# Reading a nanobody interface, one design at a time

A tyrosine sits on one strand of our target, between a proline and a valine, offering a binder both an aromatic ring and backbone for hydrogen bonding. The target is a phosphonate transporter from an unclassified Sphingomonas, or possibly one domain of it, and the binder is a nanobody. Every structure and binding outcome here comes from computer prediction, with nothing measured.

Target: MSEASFETVAIGDLDGMTADERDALPYGVVGFGADTNVAIYNATEARMSGLDPSTVVGVPFFDAVGQCMNNFMVAQRFEDEAAIDDIIPYVLTLRMRPTKVRLRLLADQEIPYRYILIER

Starting nanobody: QVKLEESGGGLVQAGRSLRLSCAASEHIDDYAFVGWFRQAPGKERESVAVIVNLWDIASYADSVKGRFTISRDNAKKTLYLQMNSLKPEDTAVYYCAAADYDTNRFGSWGQGTQVTVSS

In silico complex, binder last:
């Protein structure tokens, strides 16, 4: 928990957290499988996106909730790269309002879920 | 839709430099992302360098960091890619592309310009 900053949290530690621990993080957390279906959607992201986690879990992330990330900069990287740890400047365009964010893209060959961390 | 046209490609020896230009029909700073992509023979198209306009910051593929520089001249509606220390592995067709704020998808592409790096 003390090592859970946006820049430094390890994917293994993040994956091992309880839902309550992830909900306490000050940044958004989206976890999804190889099929892109959302498995993890923490309370911080739910509050910032205005979406109820119960309507998001099980949904194909890049086709529904995360369409603004369905491009070569984000979604394609998870298709192309077995391991990722990269922080990128980005723009969310939900509800027609461009919002500056940082995204942290996380993937590890040994961990089934991939993660996008969202810092507003 | 913005029209994009690349120029500046050619045959160049390894270790040399090349500068690509992309002329746009519209102001490129009105788009969410503008960038350069490349496709080598037998490989998938990949991102090379992208400007995130709202941040005014560029992201680079690891394979080109420190060697390539993306820039734009908004008055001339032109995007540039300065490619230094070229390697044979950089041989590809290079494309200029733009993504609008509505979808963040790269829906506008140039026709491409061939860069060939010989040893």

Numbering runs sequentially along each chain, without an antibody scheme. The tyrosine is target Y90. The site spans target strand residues P89 to V91, T93, P98 and K100 to R102, plus loop residues Q67, C68 and N70 to M73. All changes are in the nanobody, and each design is built on and compared with the working design, the best so far.

## I57S

Q: I57, in CDR2, packs against target P89. What does I57S do to the interaction?

A: It is predicted to tighten it. Serine only grazes P89, so the contacts do not explain the gain, though a small polar group may suit this peripheral spot. I57S joins the working design.

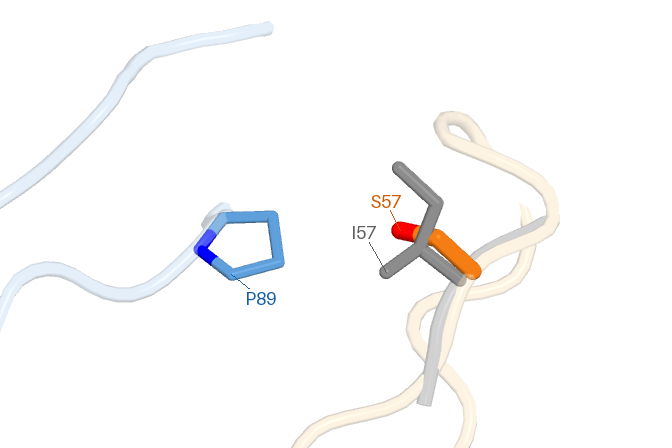
I57S beside target P89, with the old side chain gray, the new one orange and target residues blue. Each close-up shows one of several predicted models, with close polar atoms joined by dashes; the description keeps to bonds found in a majority of the models.

## W55F/N104G/R105E/G107N

Q: W55, in CDR2, lies against target P89, Y90 and K100 to R102, and hydrogen-bonds to the backbone of Y90 and V101. In CDR3, N104 hydrogen-bonds to target C68, N71 and V91, R105 brushes target N70, and G107 has no steady contact. Is W55F/N104G/R105E/G107N affinity-enhancing, affinity-reducing or neutral?

A: Strongly affinity-reducing, in the prediction, and no reliable pose emerges. Phenylalanine and glycine lack hydrogen-bonding side chains, a plausible cause, but four simultaneous changes prevent assigning blame.

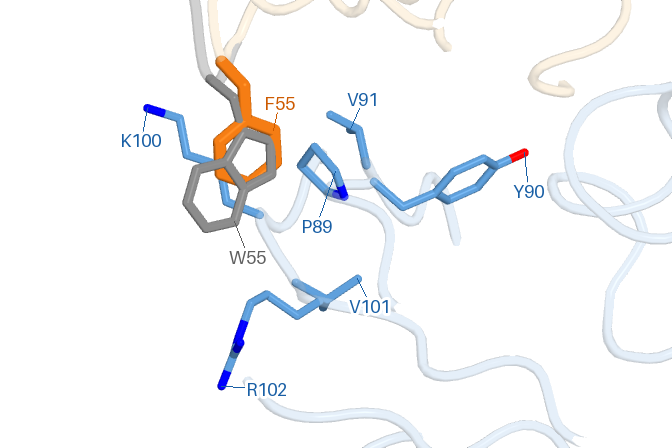
W55F with target P89 to V91 and K100 to R102.

## Y101V

Q: Y101, in CDR3, rests on target V91 and P98. Is Y101V a gain-of-binding variant?

A: No, it is predicted to lose binding. Valine just reaches target T93, and is probably too short to cover the ring's hydrophobic patch. Elsewhere, binder S59 meets target I88 and binder K65 forms a salt bridge with target D86, although binder D62 brings a like charge near D86. The working design stands.

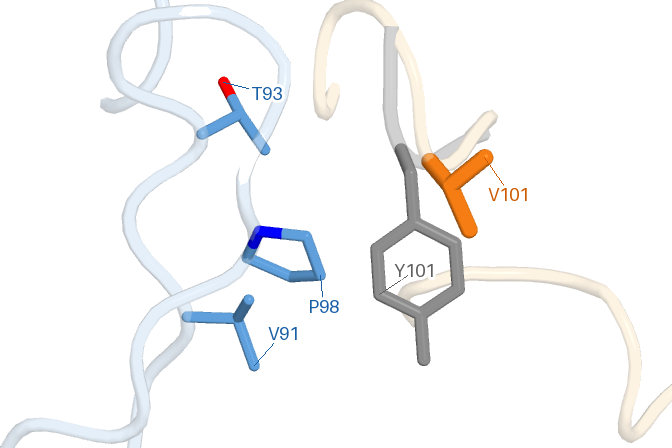
Y101V with target V91, T93 and P98.

## L54V/W55F/A99V/N104G

Q: L54, in CDR2, contacts target V91, P98 and K100, while A99, in CDR3, has no lasting contact. W55 and N104 both hydrogen-bond to target backbone. Does L54V/W55F/A99V/N104G give the target a stronger partner?

A: No, a much weaker one is predicted, with no dependable placement. The recurrence of W55F and N104G casts suspicion on that pair without separating them.

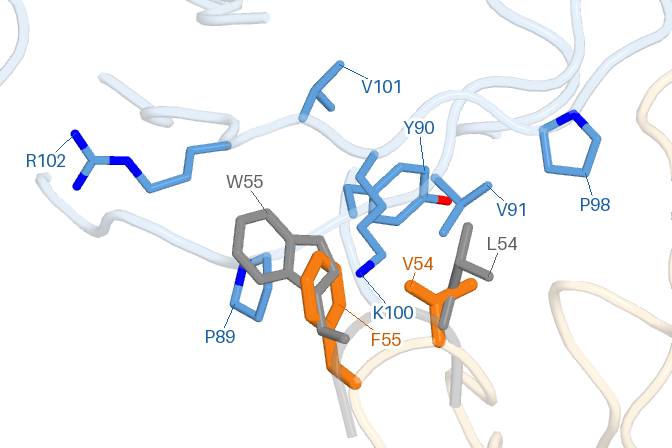
W55F and L54V with target P89 to V91, P98 and K100 to R102.

## V52Y/L54M/W55Y/N104L

Q: In CDR2, V52 sits on target P89 and Y90, and L54 and W55 cover the adjoining strand surface. N104 links target C68 and V91. How does V52Y/L54M/W55Y/N104L affect the interaction?

A: The modelled interaction loosens greatly, leaving the pose uncertain. Tyrosine could crowd position 52, and leucine cannot reproduce asparagine's side-chain hydrogen bonds, but neither effect is isolated.

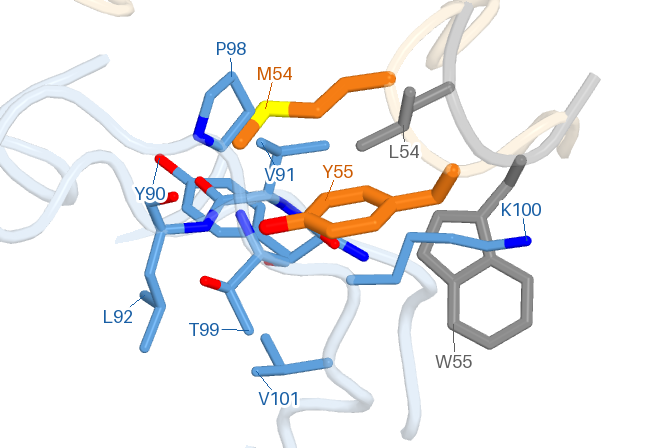
W55Y and L54M laid onto the earlier design's pose, with target Y90 to L92 and P98 to V101.

## F33R/S59F/D102I/R105L

Q: F33, in CDR1, packs against target M73 and Y90. The others touch lightly: CDR2's S59 at target I88 and P89, and CDR3's D102 and R105 at target T93 and N70 respectively. How should we classify F33R/S59F/D102I/R105L?

A: As sharply affinity-reducing by prediction, with no convincing pose. W55 and N104 remain, so they alone are not enough. A charge replacing F33 on a nonpolar surface is one suspect among four.

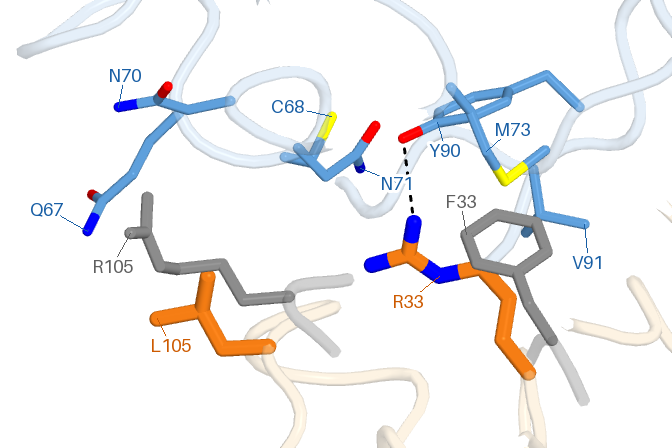
F33R and R105L with target Q67, C68, N70, N71, M73, Y90 and V91.

## Y101G/D102W/N104L/F106I

Q: Within CDR3, Y101 covers target V91 and P98, D102 skims target T93, N104 bonds to target backbone, and F106 leans on target M73. Does Y101G/D102W/N104L/F106I gain binding?

A: No, a large loss is predicted, and the nanobody cannot be placed reliably. Two rings and an amide disappear together, which may cost both packing and loop shape.

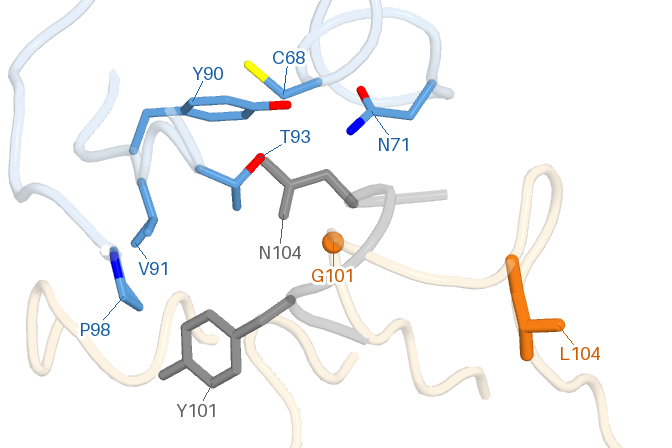
N104L and Y101G laid onto the earlier design's pose, with target C68, N71, Y90, V91, T93 and P98.

## V52I/L54I/R105M/G107D

Q: V52 touches target P89 and Y90, and L54 touches target V91, P98 and K100. R105 is marginal at target N70, and G107 lacks a steady partner. Does V52I/L54I/R105M/G107D make a stronger partner?

A: Yes, a stronger one is predicted. I52 now packs against target M73, I54 keeps leucine's partners, M105 still grazes N70, and D107 makes no steady contact. The backbone of binder Y101 also gains a hydrogen bond to target T93. The isoleucines may fit the hydrophobic surface better, but no single change earns the credit. All four enter the working design.

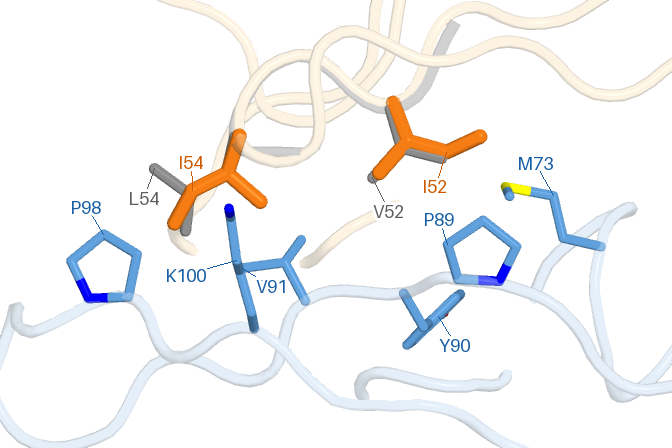
L54I and V52I with target M73, P89 to V91, P98 and K100.

## F33E/I52V/D102N/N104L

Q: F33 now contacts target M73, Y90 and V91, and I52 shares M73. D102 has no steady contact, and N104 retains its hydrogen bonds. What does F33E/I52V/D102N/N104L do to the interaction?

A: It is expected to loosen it severely, and no trustworthy pose appears. Charge on a nonpolar patch and leucine facing polar backbone both look costly, though their shares are unknown.

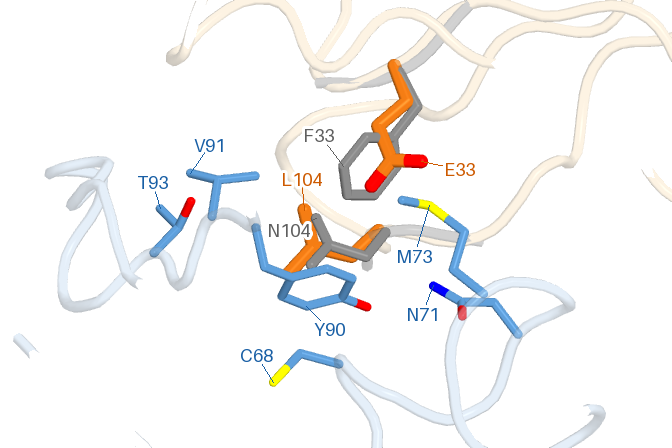
N104L and F33E laid onto the earlier design's pose, with target C68, N71, M73, Y90, V91 and T93.

## Y101R

Q: Y101 lays its ring on target V91 and P98, and its backbone bonds to target T93. Is Y101R affinity-enhancing, affinity-reducing or neutral?

A: The prediction is strongly affinity-reducing. Arginine only brushes T93, and binder I54 loses its contact with P98. With both valine and arginine falling short, this patch seems to prefer a broad, uncharged ring.

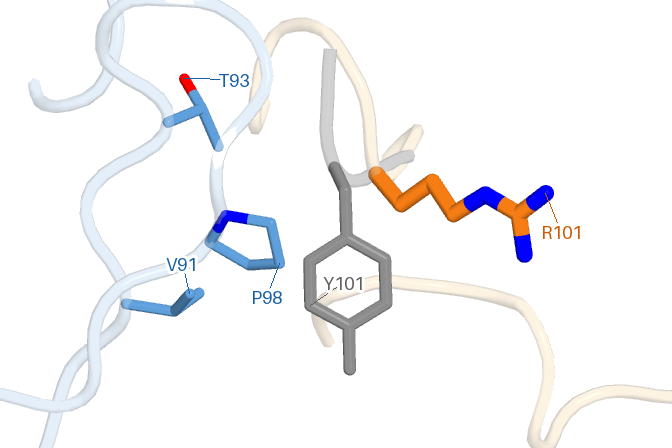
Y101R with target V91, T93 and P98.

## F33S/I52L/T103A/N104A

Q: F33 and I52 meet at target M73. T103, in CDR3, grazes target Q67 and C68, next to N104 and its hydrogen bonds. Is F33S/I52L/T103A/N104A a gain-of-binding variant?

A: No, predicted binding falls steeply and the pose is unresolved. Three side chains shrink, possibly leaving gaps against both strand and loop.

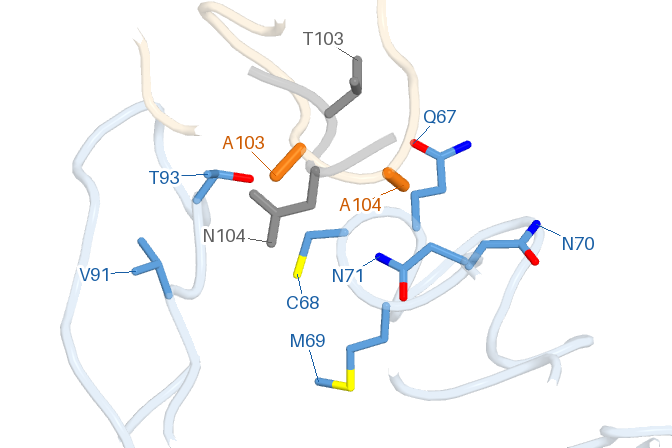
N104A and T103A with target Q67 to N71, V91 and T93.

## Y101W/D102Y/N104H/F106L

Q: Y101 engages target V91, T93 and P98, and N104 engages target C68, N71 and V91. D102 has no regular partner, while F106 lightly touches target F72 and M73. Is Y101W/D102Y/N104H/F106L a stronger partner?

A: No, it is modelled as far weaker, without a credible pose. Tryptophan stays aromatic and histidine polar, but their shapes may not fit, and the other two changes could matter as much.

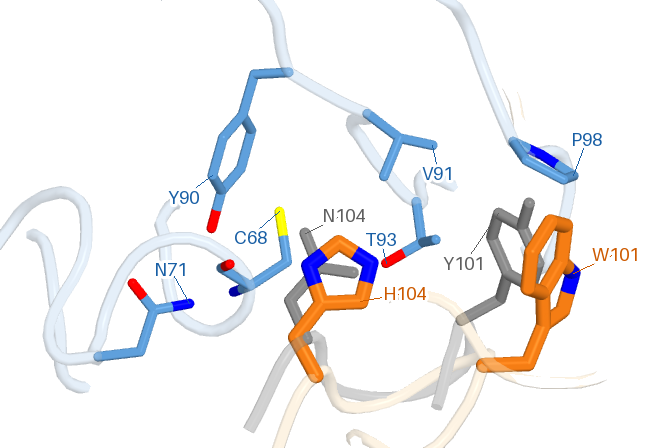
N104H and Y101W laid onto the earlier design's pose, with target C68, N71, Y90, V91, T93 and P98.

## T103D

Q: T103 makes only glancing contact with target Q67 and C68. What does T103D do to the interaction?

A: It loosens it greatly, according to the prediction. Aspartate keeps those light contacts and adds one with target T93, so contacts offer no explanation. An unpaired charge or an altered CDR3 shape might be responsible.

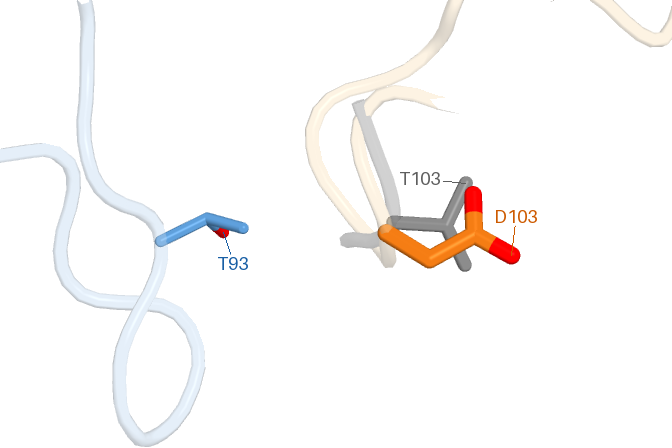
T103D beside target T93.

## S57N

Q: S57 just reaches target P89. How should we classify S57N?

A: Neutral, as predicted binding is about the same. Asparagine grazes P89 too, consistent with an edge position that accepts small polar residues. The working design keeps serine.

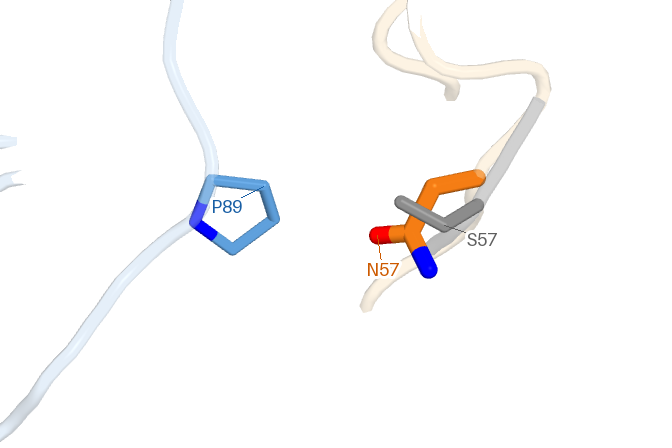
S57N beside target P89.

## W55V

Q: W55 spans target P89, Y90 and K100 to R102, with hydrogen bonds to target backbone. Does W55V gain binding?

A: No, it is predicted to lose a great deal, and this one change leaves no reliable pose. Valine has neither the indole's broad face nor its NH, so tryptophan probably acts as an anchor. That fits the earlier phenylalanine and tyrosine designs, although they carried other changes.

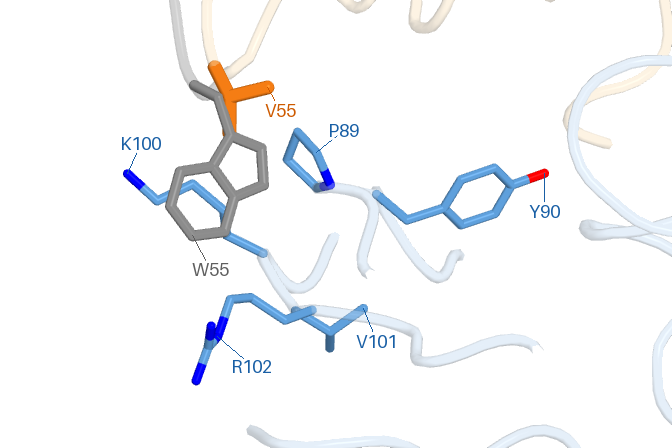
W55V with target P89, Y90 and K100 to R102.

## F106L

Q: F106 sits in light contact with target F72 and M73. Does F106L give the target a stronger partner?

A: No, the computed result is a much weaker one. Yet leucine packs against F72, as binder S47 and V50 now do, and binder Y101 packs against target T93. These added contacts do not account for a loss; perhaps the phenyl ring supports the shape of CDR3.

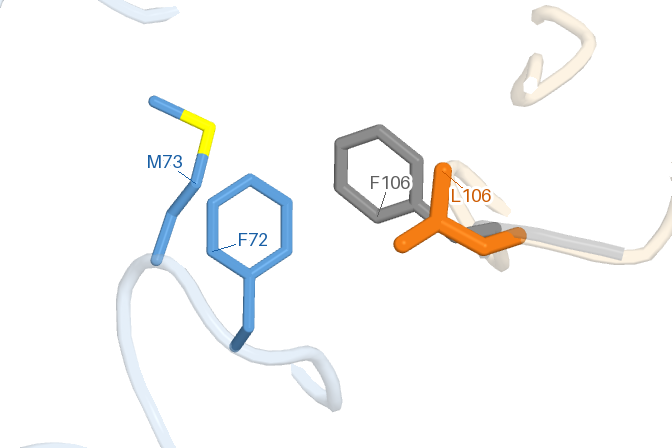
F106L with target F72 and M73.

## N104G

Q: N104 packs against target C68 and hydrogen-bonds to the backbone of target C68 and V91, while its own backbone bonds to target N71. What does N104G do to the interaction?

A: It is predicted to loosen it drastically. Glycine keeps only the N71 bond. Binder T103 gains a backbone-to-backbone hydrogen bond with C68 and binder Y101 packs against target T93, without making up the loss. The amide likely ties the target's loop to its strand, a job that leucine, alanine and histidine may also be unable to do.

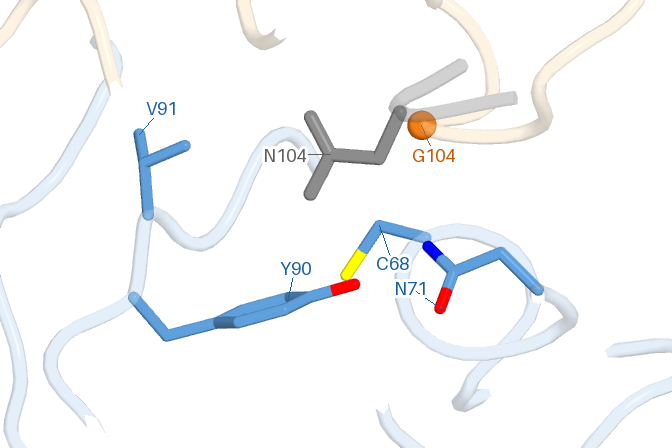
N104G with target C68, N71, Y90 and V91.

## What this target wants

The best design carries V52I/L54I/I57S/R105M/G107D. It is predicted to bind far better than the starting nanobody, and its interface is modelled with confidence.

Final nanobody: QVKLEESGGGLVQAGRSLRLSCAASEHIDDYAFVGWFRQAPGKERESVAVIINIWDSASYADSVKGRFTISRDNAKKTLYLQMNSLKPEDTAVYYCAAADYDTNMFDSWGQGTQVTVSS

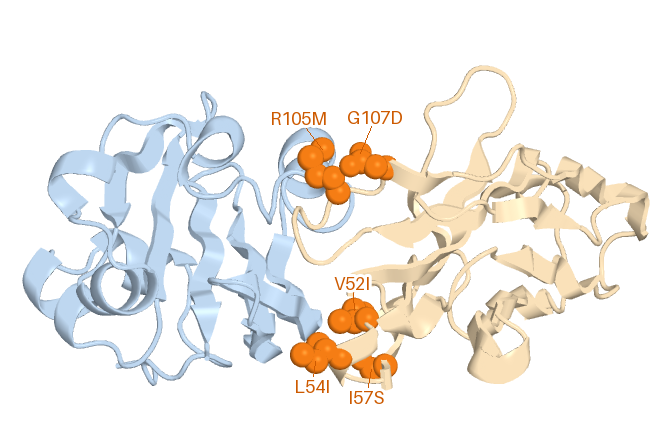
The final complex, with the target pale blue, the binder pale orange and side chains that differ from the start as orange spheres.

The predictions favor three anchors in the binder: tryptophan at 55 across the target's strands, tyrosine at 101 over target V91 and P98, and asparagine at 104 bonding to the backbone of target C68 and V91. Hydrophobic packing surrounds them, with binder F33 and I52 at target M73, binder I54 at target V91, P98 and K100, and framework F37 and W109 at target F72. Those five are supported by their contacts, as none is changed alone.

At the binder's margins, the predictions favor a small polar residue at 57, threonine at 103 and phenylalanine at 106, even though all three touch the target only lightly. They argue against shrinking the anchors, placing arginine at 101 or aspartate at 103, and assuming that more contacts make a better design.